A nanobody against a Pseudomonas response regulator

The site on this Pseudomonas response regulator poses a problem of mixed chemistry. A threonine-rich strand runs beside a helix and loop that offer leucine, alanine and phenylalanine, with charged side chains close by. A binder has to cover the nonpolar surface while making up for the water it strips from polar groups. Every structure and binding effect described here is a computer prediction, and none has been measured.

Target sequence: MTEHKVAILLIEDDIATQILVRDVLECSGYTCTTVGSAEAGMRLLEAFKPALILLDINLPGMDGVTAARQLKSAPQTRSIKLIGMSAHALINEISQIETADFDDFITKPFSYKALLQVVEAQLAKS

Starting nanobody (VHH): EVQLVESGGGVVQPGGSLRLSCVASRIIDDNWYMAWYRQTPGNQRDWLATILSDSVIQYADSVKGRFTVSRDNAKNTVYLQMNSLRPEDTALYYCRDIVRDYWGQGTLVTVSS

Predicted complex (target, then binder):
Amino acid sequence: MTEHKVAILLIEDDIATQILVRDVLECSGYTCTTVGSAEAGMRLLEAFKPALILLDINLPGMDGVTAARQLKSAPQTRSIKLIGMSAHALINEISQIETADFDDFITKPFSYKALLQVVEAQLAKS
Amino acid sequence: EVQLVESGGGVVQPGGSLRLSCVASRIIDDNWYMAWYRQTPGNQRDWLATILSDSVIQYADSVKGRFTVSRDNAKNTVYLQMNSLRPEDTALYYCRDIVRDYWGQGTLVTVSS
Repeated sequence: MTEHKVAILLIEDDIATQILVRDVLECSGYTCTTVGSAEAGMRLLEAFKPALILLDINLPGMDGVTAARQLKSAPQTRSIKLIGMSAHALINEISQIETADFDDFITKPFSYKALLQVVEAQLAKS
Repeated sequence: EVQLVESGGGVVQPGGSLRLSCVASRIIDDNWYMAWYRQTPGNQRDWLATILSDSVIQYADSVKGRFTVSRDNAKNTVYLQMNSLRPEDTALYYCRDIVRDYWGQGTLVTVSS
């Protein structure tokens, strides 16, 4: 069988979350590349085009809201589906304009099923 | 600190092949994401290929089907196999550690008859 796995980029500083998300996604037939900062993610996106980005809003350095705005304003990345990962309370505090840069959100903590449902839904909207 | 050293460049006839190597001088951590670029004088570096894992590899359209990137983690080495070389492939070839933004010194490839 030829495998053309859909490539997902995870921008997340917490190593345990990186391991969890990668395991869930790879067991479901995706590839999951991880970086620990928005800055590293931006450098990677210069040389790599994933089908979807999972972006933690609460990052050291450049935060996820700022990163999302930059990704959606650049022609080479604006078409990539962008799912925010955030605590429920933080999502409620983010302005409607700032949330408009994201295609969807997943609330931490999340179940394996919830993660896959959001990812699969966004990839289906292409 | 990591140093990257490219090697394997040389002079080759059109239609020929070369294999470039990029050796990292120190231990590579979990985020060993590598790319190959090339540059002609007076121009910006052109991206050619990226390897994030054995299963996540992307190529520029200009080299797809002719170039293959691979890596050997035990040797801290990334390879670029270049086949069906053309005169327009003549350039200085660089590897890059993308996340840390380290570059090698480059290795020269000349394709001429």

Residues are numbered sequentially along each chain, with no antibody scheme. At the start, binder Tyr33 in CDR1 rests on target Thr33 and Leu44 and hydrogen-bonds to the backbone of target Thr34. In CDR2, Leu52, Val56 and Gln58 gather around target Phe48, while Thr50 joins framework Trp47 at target Ala47. CDR3 meets target Arg43, Leu44 and Glu46. Each step applies its swaps to the incumbent, the best binder so far, and they carry forward only if the variant displaces it.

Step 1. The variant with Tyr33 to Phe, Thr50 to Gln and Val99 to Asp is predicted to bind the target worse. It has no reliable pose, so its contacts are unknown. Phe lacks the hydroxyl with which Tyr can bond to the backbone of target Thr34, and Gln may be too long to keep Thr's bond to the backbone of target Ala47. No single swap can be blamed.

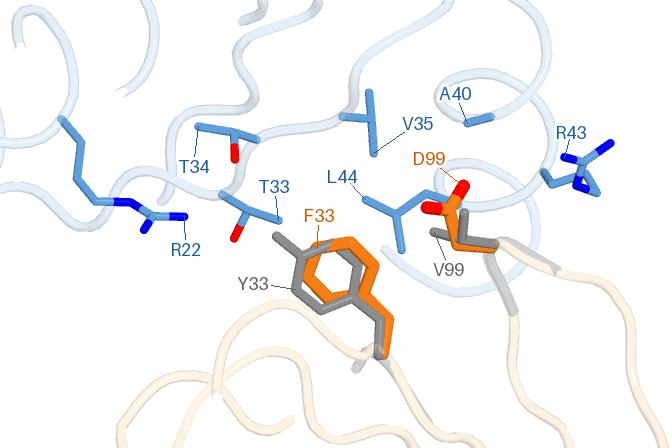
Tyr33 to Phe and Val99 to Asp are overlaid on the earlier pose near target Thr34 and Arg43, with old side chains gray, new ones orange and target residues blue. These views use one predicted model apiece and draw its polar contacts as dashes; the discussion ignores those that don't recur across predictions.

Step 2. With Val56 to Ser, Gln58 to Thr and Val99 to Asp, the modelled grip on the target loosens. In the incumbent, Val56 and Gln58 both lean on target Phe48, and Gln58 bonds to the backbone of target Lys49. Smaller side chains plausibly leave that ring less covered, although the variant cannot be placed with confidence and its Asp99 may also contribute.

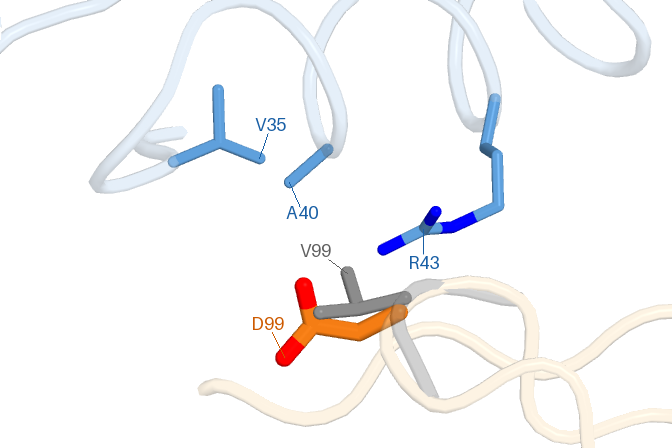
Val99 to Asp is overlaid on the earlier pose beside target Val35, Ala40 and Arg43.

Step 3. After Val56 to Asn, the binder is predicted to hold the target more loosely than the incumbent does. Val lies against target Thr31 and Phe48. No dependable pose emerges for Asn, but this lone swap suggests that a polar amide is a poor substitute for a compact hydrocarbon beside the ring.

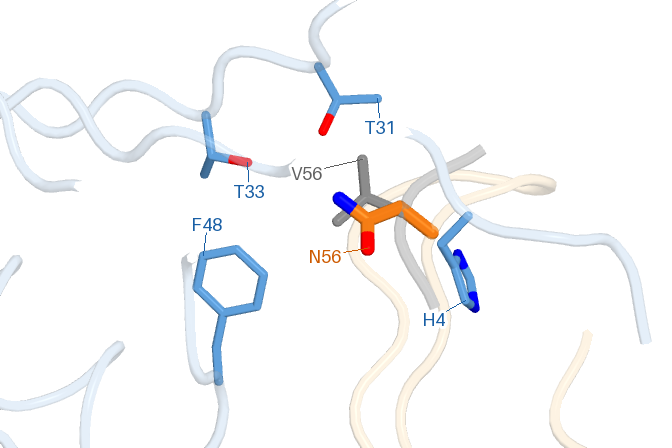
Val56 to Asn is shown with target Thr31, Thr33 and Phe48.

Step 4. Asp101 to Glu is expected to leave binding about as it is, and the incumbent stays. Both acids lie against target Arg43. The charge and the contact are preserved, and the flexible arginine probably accommodates the extra methylene.

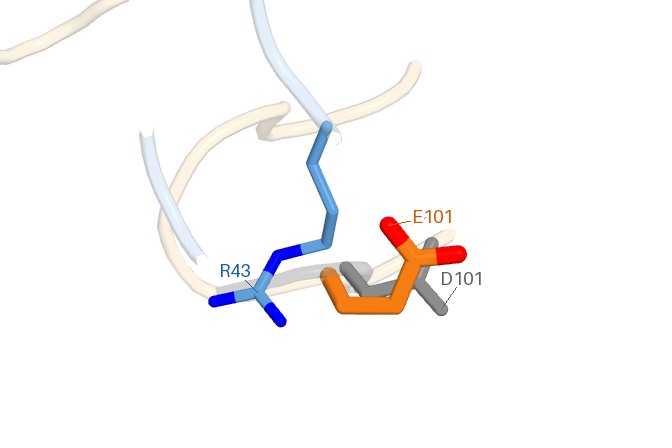
Asp101 to Glu is shown beside target Arg43.

Step 5. The variant with Thr50 to Asp, Leu52 to Ser and Gln58 to Ser is computed to bind worse. Its placement is uncertain. Binder Leu52 spans target Thr33, Leu44 and Phe48, a surface Ser is unlikely to cover. Ser58 may fall short of the target Lys49 backbone, and Asp50 puts a charge where Thr meets target Ala47. Any of these could account for the loss.

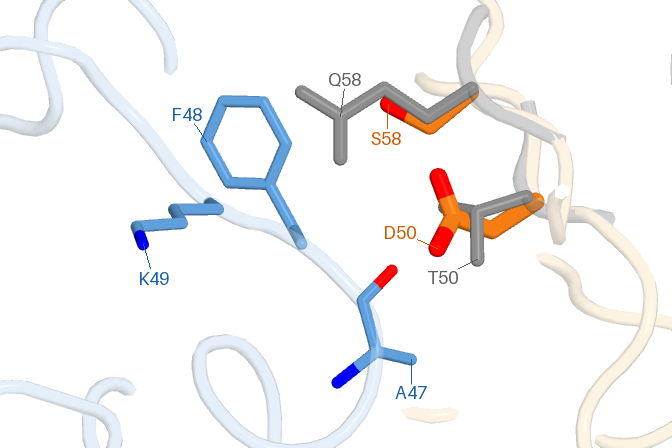
Gln58 to Ser and Thr50 to Asp are overlaid on the earlier pose near target Ala47, Phe48 and Lys49.

Step 6. With Leu52 to Met, Val99 to Ala and Asp101 to Trp, the predicted grip loosens. Binder Val99 bonds to target Arg43 through its backbone, which Ala could also do, whereas Trp replaces an acid beside that arginine with a bulky neutral ring. Met changes the shape presented to target Phe48. No trustworthy pose is available, and the effects cannot be separated.

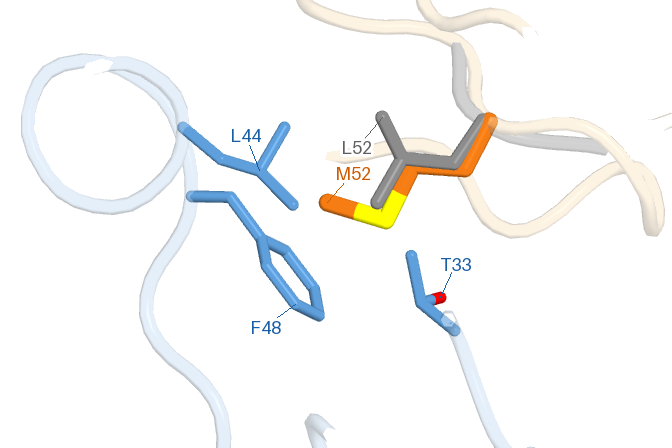
Leu52 to Met is overlaid on the earlier pose among target Thr33, Leu44 and Phe48.

Step 7. After Asn31 to Gln, Gln58 to Val and Ile98 to Leu, the modelled hold is looser than the incumbent's. The new contacts are unresolved. In the incumbent, Asn31 only grazes target Thr34, and Ile98 fits against target Arg43 and Leu44. Leu branches differently, and Val58 has no amide to offer the target Lys49 backbone, but the responsible swap is not isolated.

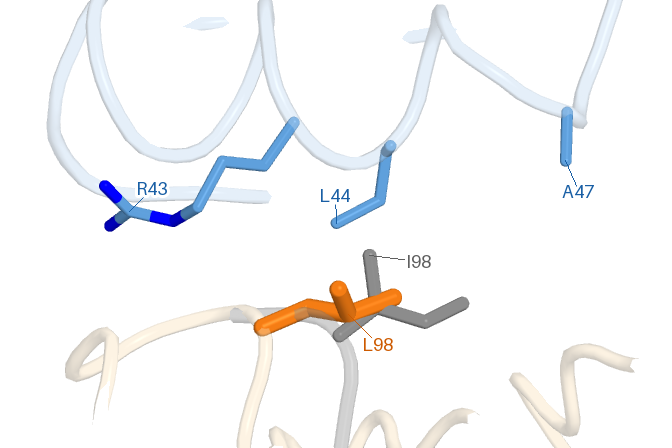
Ile98 to Leu is shown with target Arg43, Leu44 and Ala47.

Step 8. Leu52 to Met alone is expected to weaken binding. The variant settles into no convincing pose. Both residues are hydrophobic, so shape is the likely issue: branched Leu may fill the space between target Thr33, Leu44 and Phe48 better than the longer, more flexible Met.

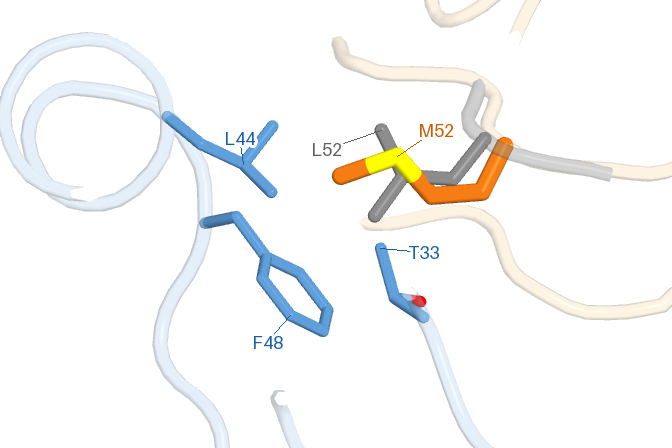
Leu52 to Met is shown among target Thr33, Leu44 and Phe48.

Step 9. The Tyr33 to Arg variant is predicted to bind worse. Tyr supplies both a ring against target Thr33 and Leu44 and a bond to the backbone of target Thr34. Arg can donate hydrogen bonds, but its charge is probably costly to bury here. Where it would sit remains unclear.

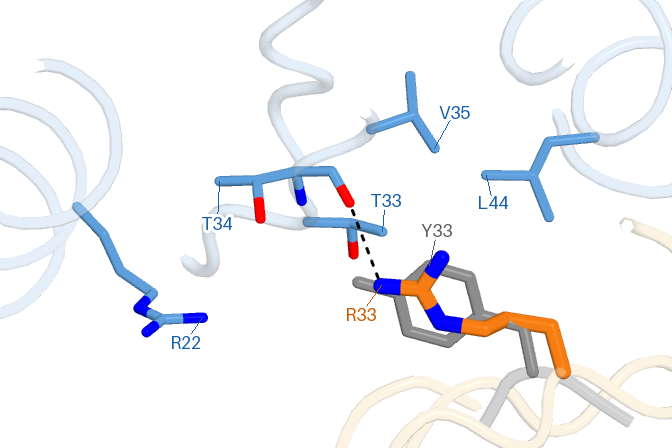
Tyr33 to Arg is shown with target Arg22, Thr33, Thr34 and Leu44.

Step 10. With Asn31 to Gln, Ser55 to Arg and Ile57 to Lys, the computed grip tightens greatly, and this variant becomes the incumbent. Where Asn merely brushes target Thr34, the longer Gln hydrogen-bonds to its side chain and backbone and to target Gln18. Binder Arg55 trades Ser's faint touch on target Thr31 for a place near the like charge of target Lys5, and position 57 makes no lasting contact either way. Gln31 is the likeliest source of the gain, though it is not isolated and also appears in the losing step 7.

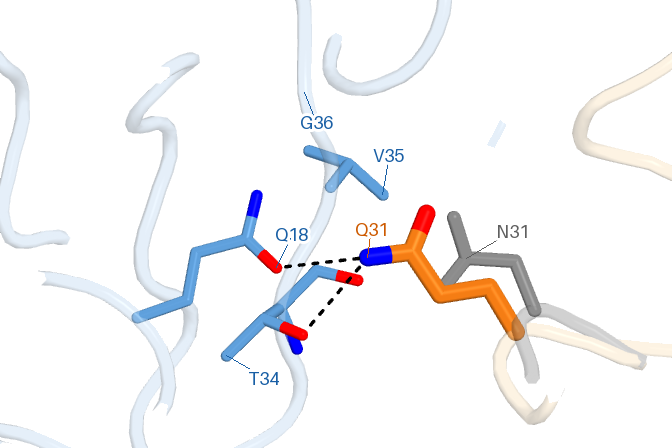
Asn31 to Gln is shown with target Gln18, Thr34, Val35 and Gly36.

Step 11. After Gln58 to Phe, the binder is predicted to hold on far more loosely than the incumbent does. A ring might seem a natural partner for target Phe48, but Gln already lies against it while bonding to the backbone of target Lys49. Losing the amide, adding bulk or both may explain the drop, though the variant has no reliable pose to check.

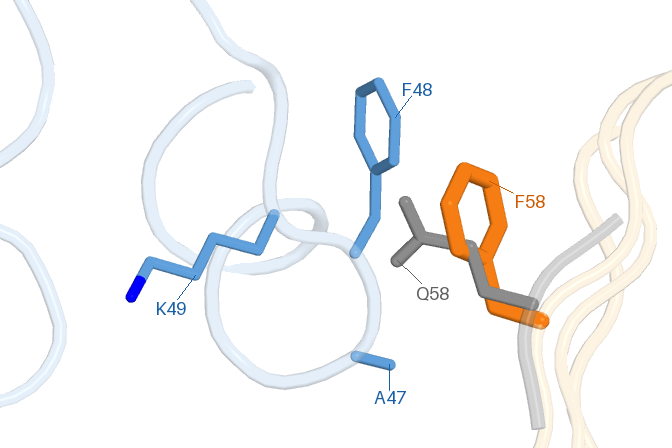
Gln58 to Phe is shown beside target Ala47, Phe48 and Lys49.

Step 12. Tyr33 to Trp, Ile98 to Val and Val99 to His are together expected to weaken binding sharply. Trp keeps most of Tyr's packing but loses the bond to the target Thr34 backbone. Binder Val98 retains target Leu44 and lets go of target Arg43, while His99 keeps its backbone bond to that arginine. Elsewhere, binder Asp30 loses a salt bridge to target Arg22, and binder Gln31 loses bonds to target Gln18 and Thr34, suggesting that the larger ring displaces CDR1.

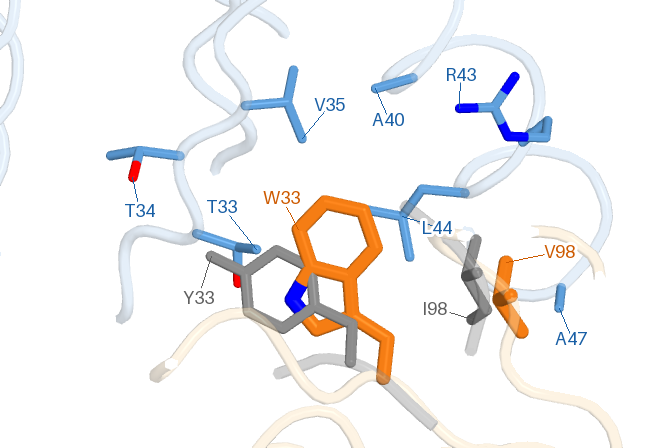
Tyr33 to Trp and Ile98 to Val are shown with target Thr33, Thr34, Arg43 and Leu44.

Step 13. The variant with Asp30 to Glu, Leu52 to Ile and Arg55 to Val is predicted to bind better and becomes the incumbent. Glu keeps the salt bridge to target Arg22, and Ile stays on target Thr33 and Phe48 while giving up Leu44. Val makes no persistent contact but removes a positive charge near target Lys5. Relief of that repulsion is a plausible, unproven cause.

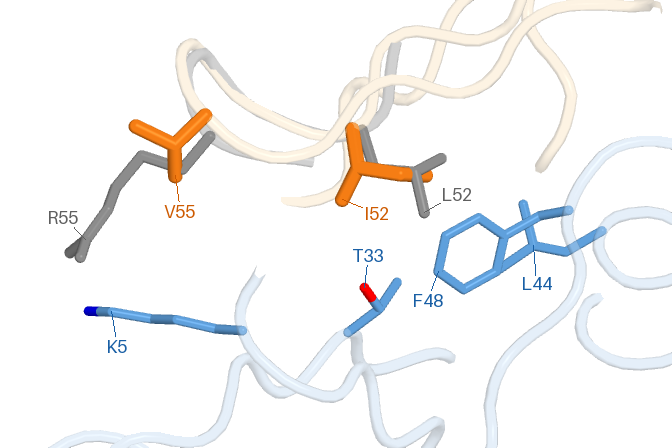
Leu52 to Ile and Arg55 to Val are shown with target Lys5, Thr33, Leu44 and Phe48.

Step 14. With Arg96 to Tyr, the modelled grip tightens, giving a new incumbent. Arg forms a salt bridge with target Glu46 but also sits close to target Arg43, which Tyr only skims. Removing the like charge appears to be worth more than the lost bridge, so a charged residue is best judged against all its neighbours.

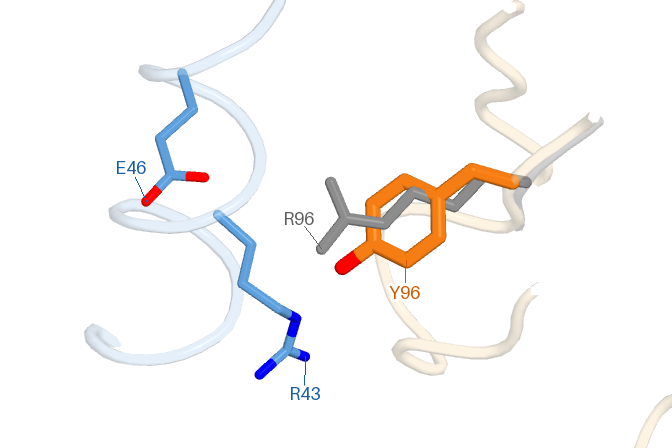
Arg96 to Tyr is shown with target Arg43 and Glu46.

Step 15. After Ile52 to Asn, Arg100 to Asn and Asp101 to Ser, the computed hold is far looser than the incumbent's. No credible pose results. Binder Asn52 brings a polar group where Ile covers target Thr33 and Phe48, and Ser101 removes the acid beside target Arg43. Binder Arg100 hardly meets that arginine, making its swap a less obvious suspect.

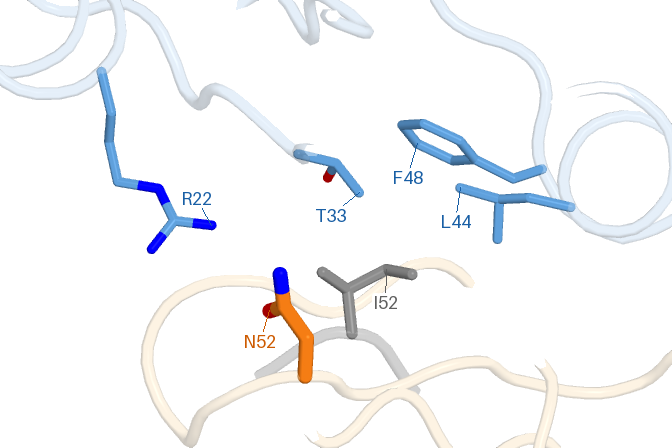
Ile52 to Asn is shown with target Thr33, Leu44 and Phe48.

Step 16. Gln31 to Asp, Ile52 to Leu and Val56 to Asn are expected to weaken binding greatly. The shorter Asp loses Gln's bonds to target Gln18 and Thr34, while Leu keeps Ile's contacts. Asn gains hydrogen bonds to target Thr31 and Thr33 but leaves target Phe48. Those bonds may simply replace bonds to water, and they evidently do not offset the losses.

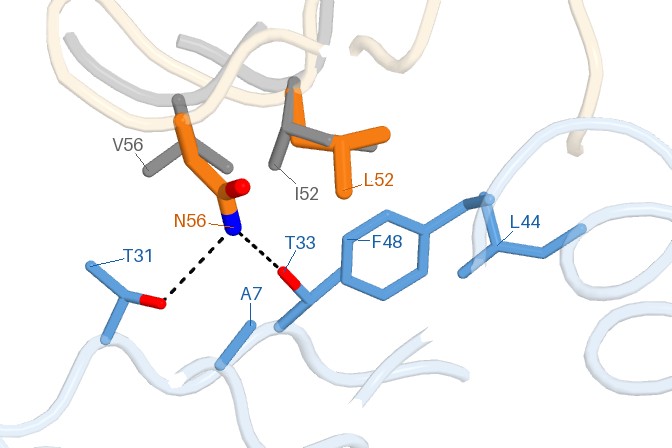
Ile52 to Leu and Val56 to Asn are shown with target Thr31, Thr33 and Phe48.

Step 17. The variant with Glu30 to Asp, Ile52 to Leu and Val99 to Ile is predicted to bind about as well, so the incumbent stays. Asp loses the bridge to target Arg22, Leu regains target Leu44, and Ile99 adds contact with target Val35 while keeping its backbone bond to target Arg43. The extra packing may balance the lost charge pair.

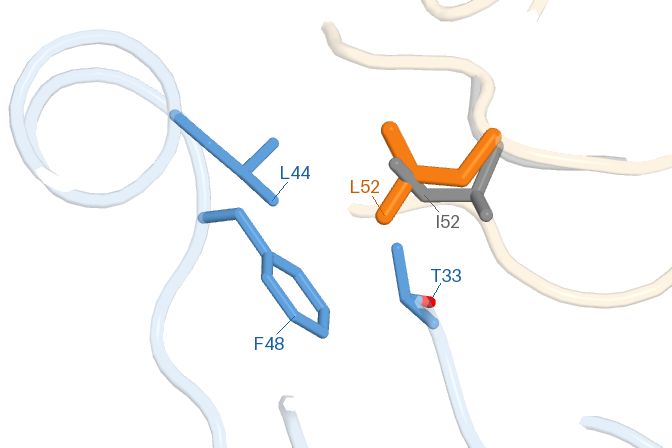
Ile52 to Leu is shown among target Thr33, Leu44 and Phe48.

Step 18. With Val55 to His, the predicted grip neither tightens nor loosens, and Val is retained. Neither side chain engages the target consistently, which probably explains the indifference.

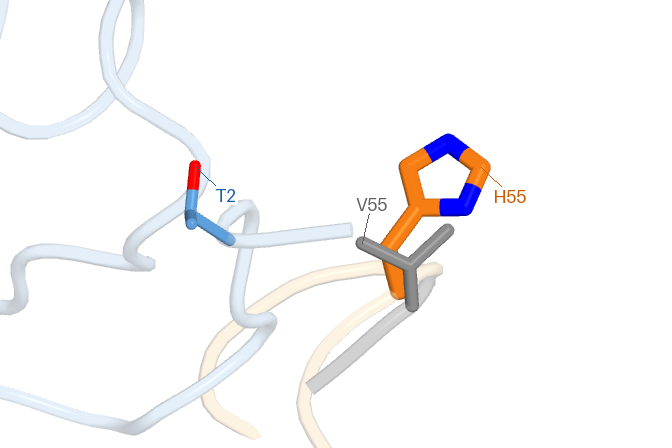
Val55 to His is shown with target Thr2.

The best design overall is the one from step 14, which is predicted to bind far better than the start and has a confidently modelled interface. Relative to the start, it carries Asp30 to Glu, Asn31 to Gln, Leu52 to Ile, Ser55 to Val, Ile57 to Lys and Arg96 to Tyr.

Final sequence: EVQLVESGGGVVQPGGSLRLSCVASRIIDEQWYMAWYRQTPGNQRDWLATIISDVVKQYADSVKGRFTVSRDNAKNTVYLQMNSLRPEDTALYYCYDIVRDYWGQGTLVTVSS

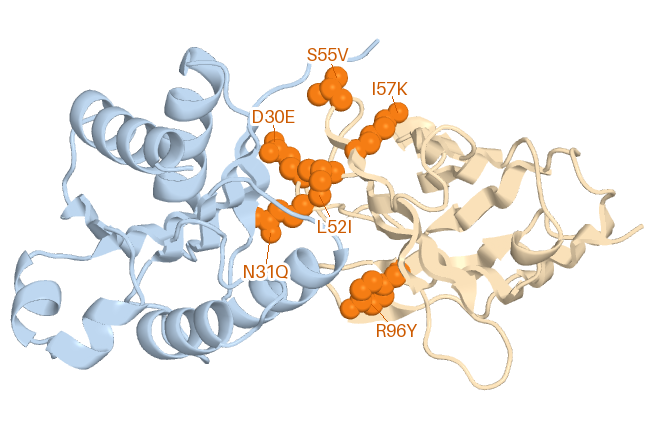
The final complex is shown with the target pale blue, the binder pale orange and the side chains that differ from the start as orange spheres.

In CDR1, the predictions favor polar groups with enough reach: Gln31 for target Gln18 and Thr34, Tyr33 for its ring and its bond to the target Thr34 backbone, and an acid at position 30 for target Arg22. In CDR2, they favor branched hydrocarbons around target Phe48, with Ile or Leu at binder position 52 and Val at 56. Beside these, binder Gln58 bonds to the backbone of target Lys49, and binder Trp47 and Thr50 to that of target Ala47. CDR3 holds target Arg43 through Ile98, the backbone at position 99 and either Asp or Glu at 101.

The predictions disfavor Arg at binder position 33, Met at 52, Asn at 56 and Phe at 58, each tested alone. Evidence against Asp31, Trp33 and polar residues at 52 comes only from combined swaps. They also favor keeping positive charge away from binder position 96, near target Arg43, and less certainly from position 55, near target Lys5.